# Exploring a nanobody interface with a Fusobacterium DUF1877 protein

The target is a DUF1877 domain-containing protein from Fusobacterium.

Target sequence: MGMLAQYMAVDNKILNKMLEMDNEKIIDEIEELSEDEKCDICDIDKMWDGLHFLLTGKSAARVIKDSKLSEAVVGTAVFDTEDENEVFLAYIKADELPAIVNALENIEIKDMIKKYSMDDFKQSQIYPNIWKKEDEADIYDELTFCFEGMLDFYKKCCKKNMNIVISIY

Starting nanobody, numbered sequentially along its chain: QVQLVESGGGLVRPGGSLRLSCAASGSISSMLSLGWYRQAPGKQRELVARILIGNYPSYADSVKGRFTISRDNAKNAVYLQMNSLKPEDTAVYYCNANKGVSGDGEYWGQGTQVTVSS

Structure prediction before any mutation:
């Protein structure tokens, strides 16, 4: 069991439609668009909090004001919702992407992984608590893969002037 | 704008129990995280317990097995059940909620004092 993070590229028509939905319907729309295979998707699985910590030094559970690196992981705005579903839905508008891409492009991920040990991840209670020293190399390979995939995805969205919808559930 | 108000603090003997409540002025069901932090005099504020979205709880090592965090979305409330209290649990306890977006998405209560003393 785990909370999986997905980033979906959507045009303004789709985003504006989602802004008028509740969370249950937004999730249905995301799943339908995924099956249609017409929307680009970046999936970083359960690594979203680990990546947030690696990039910012803090869990996504705490807000970091004015952080483009934090925004890359958790978005710039949340969908307004009245339902009782326990899901996280957020978005980034296309005109916000150039600043986020610039911040991501200035990261040398191999330097970032030198800053923290698995104990640092554990002490900060980073989800999903898989941060064993014996797995460190494999974990950093996965975080690096997620980062590089995310950067490529954001650059593509920026070039296509697409919005990004973020779901964690 | 969500306001958080803590209650349930007080003076208790070692080994005793307290239940903290955090009432939110709005929906908490879609918050990325809900949590309890504490700050003892002269120390930095530290995370005690949190629930990530999807009801994933985590605890500081010092409170594991003794404290339980829970939420009631219908009441917009977060709770911290504190059992087997120790003098080192003495602190001001703060409720925290985070929408997960940078900027205007984090909310704190004003805190409630917990004192564990003979």
């Amino acid at each position: 069991m785990g909370m999986l993070a997905q980033y979906m590229a959507v045009d303004n028509k789709i985003l504006n439609k989602m802004l008028e939905m509740d969370n249950e319907k937004i999730i249905d729309e995301i799943e339908e668009l995924s099956e249609d295979e017409k929307c680009d998707i970046c999936d970083i699985d359960k690594m979203w909090d680990g990546l947030h910590f690696l990039l910012t030094g803090k869990s996504a559970a705490r807000v970091i004001k004015d952080s483009k690196l934090s925004e890359a992981v958790v978005g710039t705005a949340v969908f307004d919702t009245e339902d009782e579903n326990e899901v996280f839905l957020a978005y980034i508008k296309a005109d916000e992407l150039p600043a986020i891409v610039n911040a991501l492009e200035n990261i040398e991920i191999k330097d970032m992984i030198k800053k923290y040990s698995m104990d640092d991840f554990k002490q900060s209670q980073i989800y999903p608590n898989i941060w064993k020293k014996e797995d460190e190399a494999d974990i950093y390979d996965e975080l690096t893969f997620c980062f590089e995939g995310m950067l490529d995805f954001y650059k593509k969205c920026c070039k296509k002037n697409m919005n990004i919808v973020i779901s964690i559930y | 704008q969500v306001q958080l108000v803590e209650s349930g603090g007080g003076l208790v003997r070692p080994g005793g129990s307290l239940r903290l409540s955090c009432a939110a002025s709005g929906s908490i069901s879609s918050m990325l995280s809900l949590g309890w932090y504490r700050q003892a005099p002269g120390k930095q504020r530290e995370l005690v317990a949190r629930i990530l979205i999807g009801n994933y709880p985590s605890y500081a090592d010092s409170v594991k097995g003794r404290f339980t965090i829970s939420r009631d979305n219908a009441k917009n409330a977060v709770y911290l059940q504190m059992n087997s209290l120790k003098p080192e649990d003495t602190a001001v306890y703060y409720c925290n909620a985070n929408k997960g977006v940078s900027g205007d998405g984090e909310y704190w209560g004003q805190g409630t004092q917990v004192t564990v003393s003979s």

All structures and outcomes here are computed predictions, untested by experiment.

## Step 1. What does Y59N/S102F do to the starting nanobody?

Result: The pair is predicted to diminish binding, so the starting design remains the parent. In CDR2, position 59 loses its backbone hydrogen bond to target Q125. In CDR3, phenylalanine cannot replace serine's hydrogen bond to target E71 and only grazes the surface. Either loss could be responsible.

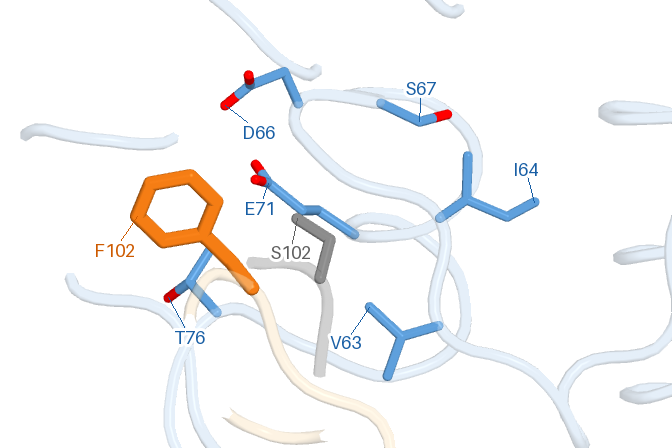
S102F near target D66, E71 and T76, with the old side chain gray, the new one orange and target residues blue. Throughout, dashed lines are the polar contacts of just the one model drawn; the text counts only contacts that most of the models share.

## Step 2. How does Y56K affect the complex?

Result: It is predicted to destabilize the complex and is dropped. The CDR2 tyrosine rests against target M3 and Y127, whereas lysine finds no lasting contact. These methionine and aromatic side chains probably suit a flat ring better than a flexible, charged chain.

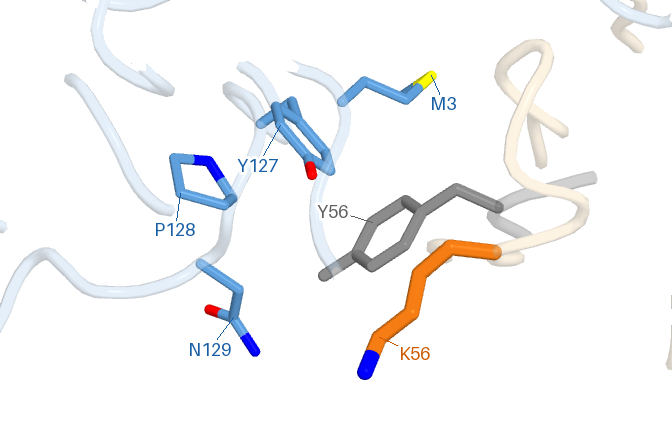
Y56K beside target M3 and Y127.

## Step 3. What happens with Y59N alone?

Result: The change is predicted to be tolerated, with no clear gain, and the parent stays. The backbone hydrogen bond to target Q125 disappears again, apparently at little cost. This points to S102F as the likelier source of the damage in step 1.

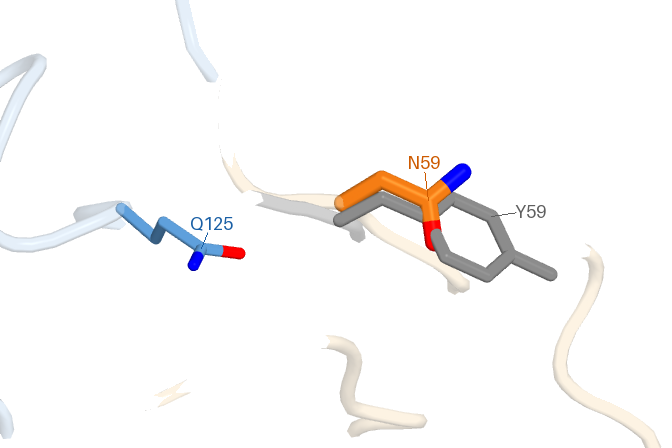
Y59N next to target Q125.

## Step 4. What follows from L52P/Y59F?

Result: This CDR2 pair is predicted to be severely damaging and is discarded. In the parent, L52 touches target M3, A61 and Y127, but the variant cannot be placed reliably on the target. Proline, which restricts the backbone, is the more plausible cause, though it is not tested alone.

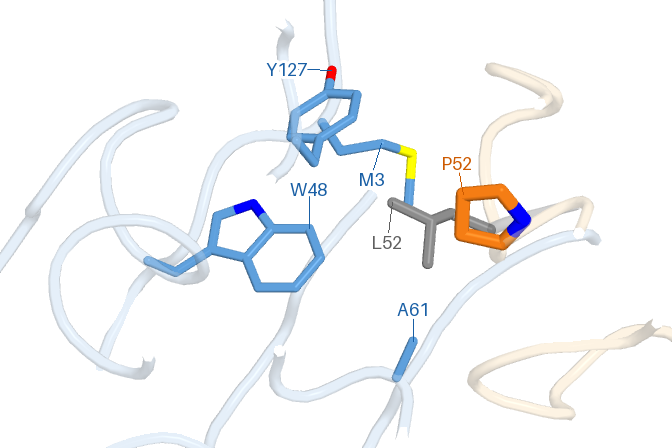
L52P among target M3, W48, A61 and Y127.

## Step 5. How does N55Y/G100W fare?

Result: The modelled interaction gets stronger, and this design becomes the parent. Where glycine barely reaches the target, CDR3 tryptophan lies against target V63, V74, V78 and F88 and hydrogen bonds to the backbone of V74 and G75. In CDR2, Y55 makes fuller contact with target E86 than asparagine does. Covering the hydrophobic patch plausibly helps, but the two contributions cannot be separated.

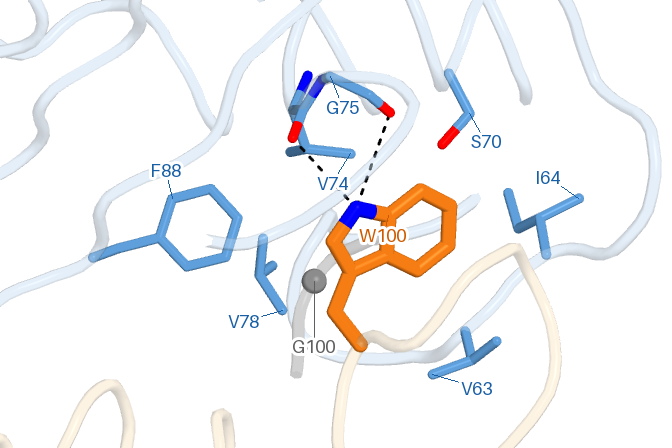
G100W with target V63, V74, G75, V78 and F88.

## Step 6. What is the effect of Y55D/W100G?

Result: Together they are predicted to diminish binding, so Y55 and W100 stay. Glycine gives up the hydrophobic contacts and hydrogen bonds of the tryptophan. Aspartate hardly touches target E86, and their like charges may repel.

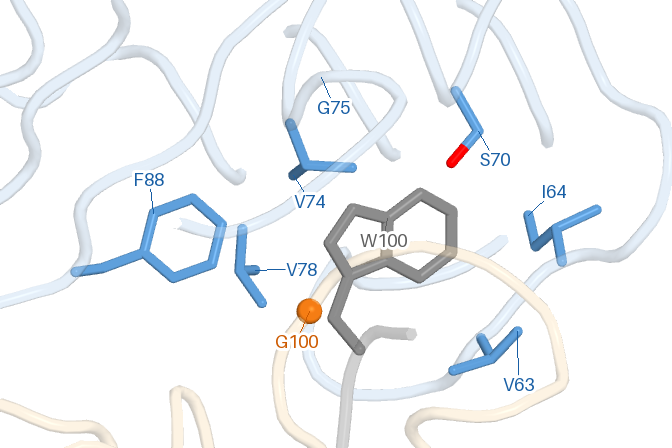
W100G beside target V63, V74, V78 and F88.

## Step 7. What does L52W do?

Result: It is predicted to boost binding and is carried forward. Tryptophan keeps leucine's contacts with target M3, W48, A61 and Y127 and extends to D49 and A60. The broad ring seems to fill this partly aromatic site better, outweighing the loss of hydrogen bonds from binder S33 and R50 to target A61 and S59, respectively.

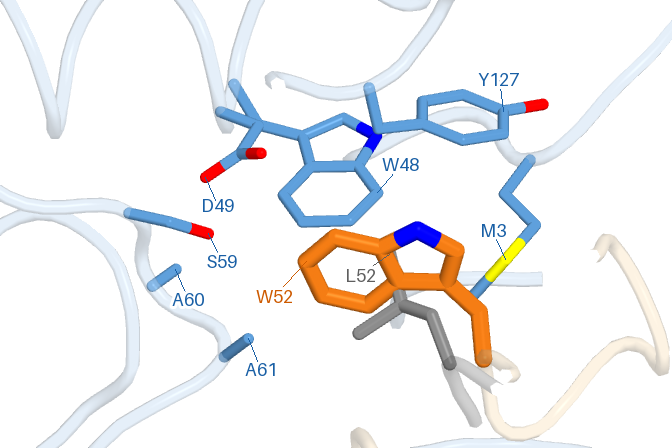
L52W amid target M3, W48, D49, A60, A61 and Y127.

## Step 8. How does L32M/Y55L compare with the parent?

Result: The modelled interaction gets weaker, and neither change is kept. In CDR1, L32 touches target W48 and F88, while methionine retains only F88. Leucine at 55 still meets target E86. The contacts suggest a poorer fit at 32, although losing the tyrosine ring may matter too.

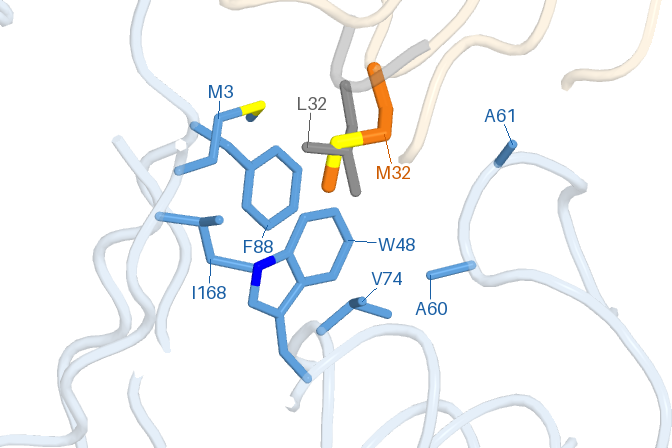
L32M near target W48, A60 and F88.

## Step 9. What about L32M/I53T?

Result: This combination is predicted to destabilize the complex greatly and is rejected. Binder M32 now meets target A60 instead of W48 and F88. In CDR2, I53 spans target E86, V87 and F88, but the smaller, polar threonine reaches only V87. Both positions thus let go of target F88, which may explain the size of the setback.

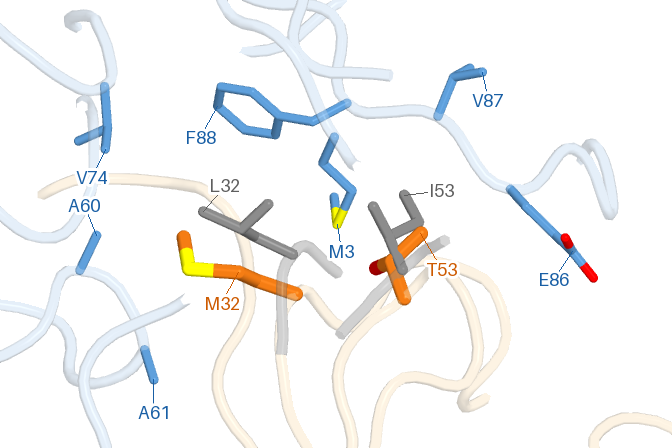
I53T and L32M with target A60, E86, V87 and F88.

## Step 10. Where does W52L/G54A lead?

Result: The pair is predicted to be damaging, leaving the parent in place. Leucine at 52 surrenders the contacts with target D49 and A60, while alanine at 54 merely brushes target N85 and E86. Reversing step 7 probably accounts for the decline, though a cost from replacing glycine is not excluded.

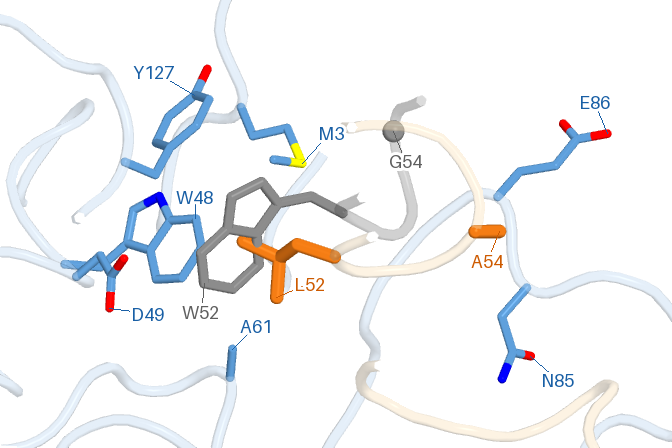
W52L and G54A near target W48, D49, N85, E86 and Y127.

## Step 11. What comes of S33A/V101T?

Result: These changes are predicted to be advantageous, and both enter the parent. In CDR1, alanine sits against target A61 just as serine does. In CDR3, threonine grazes target V78, like valine, and also D80. A methyl group may suit A61, and a hydroxyl the neighborhood of D80, but the contacts do not clearly explain the gain.

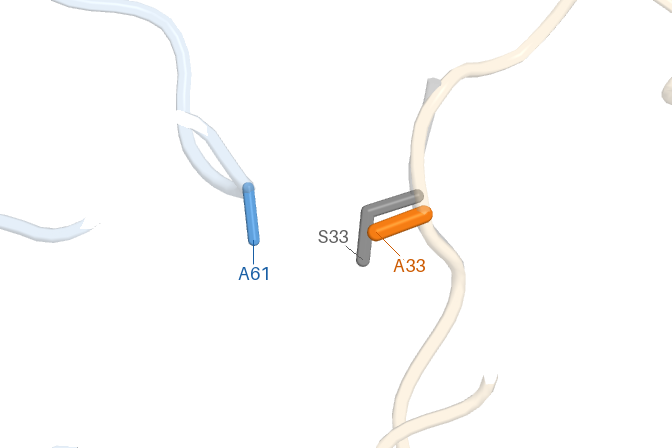
S33A beside target A61.

## Step 12. How does the complex respond to I53V/Y56W?

Result: The two changes are predicted to destabilize it and are set aside. Valine, one carbon shorter than isoleucine, keeps target E86 and V87 but misses F88. Tryptophan at 56 touches only target Y127, losing tyrosine's contacts with G2 and M3 and its hydrogen bond to the G2 backbone. Even chemically similar replacements can have a poorer reach or shape.

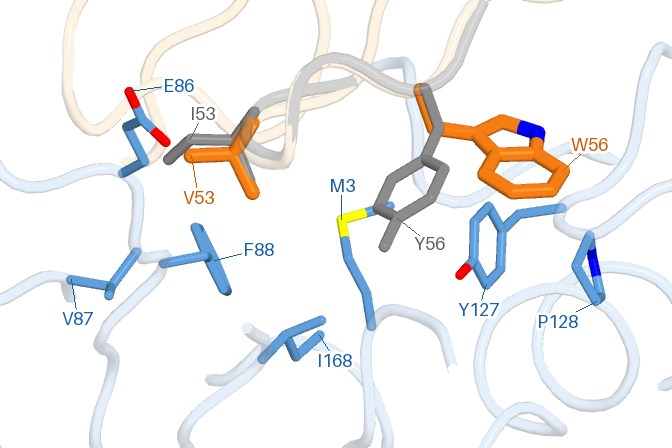
I53V and Y56W with target M3, E86, V87, F88 and Y127.

## Step 13. What does R50Y/Y56L bring?

Result: The modelled interaction gets much weaker, so the parent is retained. Its CDR2 residue R50 touches target A61 and hydrogen bonds to the backbone of S124 and Q125, while binder Y56 engages target G2, M3 and Y127. The replacements probably cannot reproduce these bonds, but the variant has no dependable modelled arrangement, and neither change can be singled out.

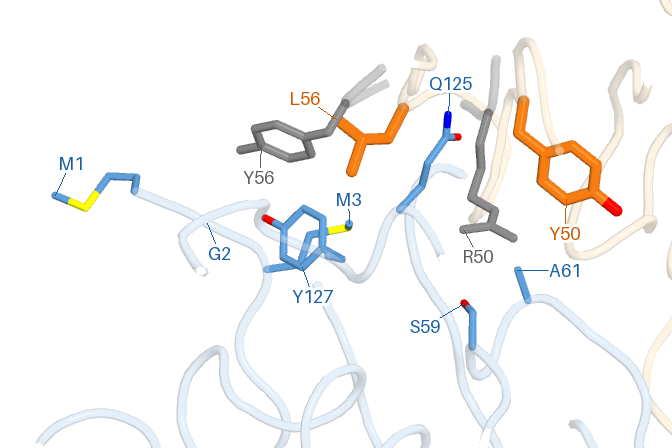
Y56L and R50Y near target G2, M3, A61, Q125 and Y127.

## Step 14. How does W52I/N98K turn out?

Result: The pair is predicted to diminish binding sharply and is not adopted. Isoleucine removes the large ring at 52. Lysine replaces a CDR3 asparagine that hydrogen bonds to the backbone of target A61 and V63, and it would bring positive charge close to target R62. Both explanations are tentative because the variant's placement is uncertain.

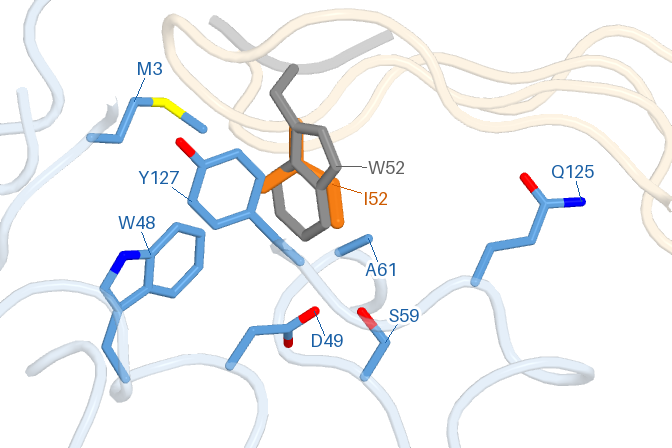
W52I laid onto the parent's pose, among target M3, W48, D49, A61 and Y127.

## Step 15. What difference does L32I make?

Result: It is predicted to be damaging, and leucine stays. Isoleucine preserves contact with target W48 and F88 but loses A60. Elsewhere, the salt bridge from binder K99 to target D80 disappears, although binder L47 and W100 gain contacts. Since these isomers are similarly hydrophobic, position 32 appears sensitive to shape.

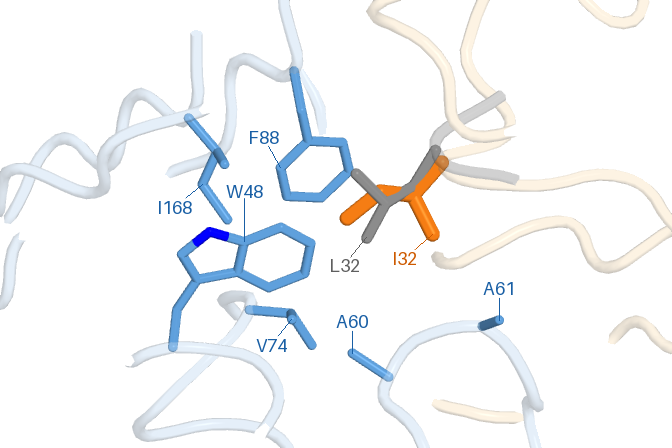
L32I beside target W48, A60 and F88.

## Step 16. What happens with W52V?

Result: This single change is predicted to destabilize the complex severely and is dropped. Tryptophan spans target M3, W48, D49, A61 and Y127, whereas valine yields no trustworthy pose. Leucine does support a pose here, so valine's shorter reach or its branching next to the backbone may be the problem.

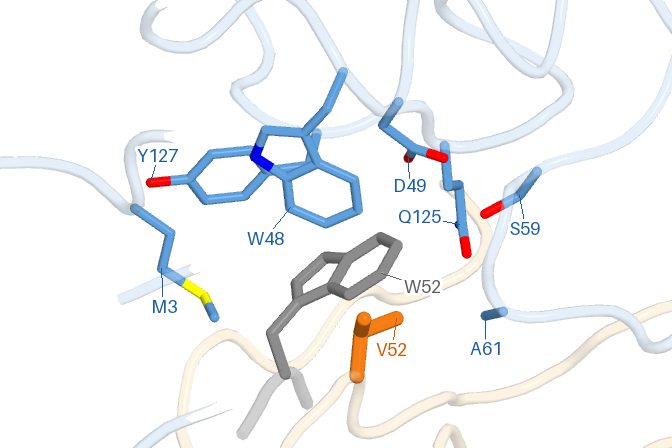
W52V among target M3, W48, D49, A61 and Y127.

## Step 17. What is the effect of S30A?

Result: The modelled interaction is essentially unchanged, and the parent keeps serine. Alanine loses this CDR1 residue's hydrogen bond to target D80 and only skims F88. The bond seems dispensable, perhaps because water can replace it.

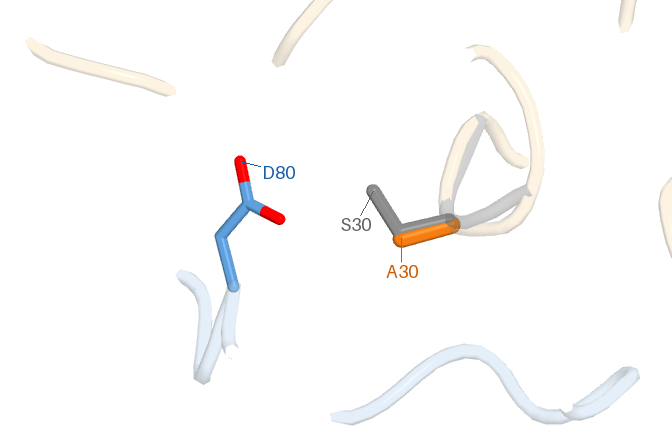
S30A next to target D80.

## Which design is best overall?

The design from step 11, carrying S33A/L52W/N55Y/G100W/V101T, is predicted to bind far better than the starting nanobody, and its interface is modelled with confidence.

Final sequence: QVQLVESGGGLVRPGGSLRLSCAASGSISSMLALGWYRQAPGKQRELVARIWIGYYPSYADSVKGRFTISRDNAKNAVYLQMNSLKPEDTAVYYCNANKWTSGDGEYWGQGTQVTVSS

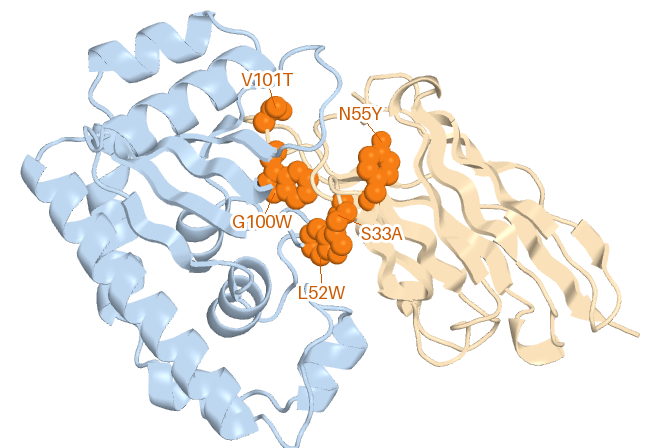
The whole final complex, with the target pale blue, the binder pale orange and side chains that differ from the start as orange spheres.

## What does this target want from a binder?

The predictions favor large aromatic side chains on two patches. Binder W52 covers the site around target M3, W48 and Y127 and is the only gain traced to a single change. Binder W100 covers target V63, V74 and F88, and is favored together with Y55 against target E86. Binder A33 and T101 are also favored as a pair, for unclear reasons.

Around these, the predictions favor keeping leucine at 32 and isoleucine at 53 against target F88, and tyrosine at 56 against target G2, M3 and Y127. Binder R50 and N98 supply hydrogen bonds to the target backbone and seem worth preserving, as does the small, polar S102. The evidence at 50, 53, 98 and 102 comes from paired changes. Binder positions 30 and 59 appear more forgiving.

The predictions argue against valine at 52, lysine at 56 and isoleucine at 32. Less directly, they disfavor proline or isoleucine at 52, methionine at 32, shorter side chains at 53 and lysine at 98.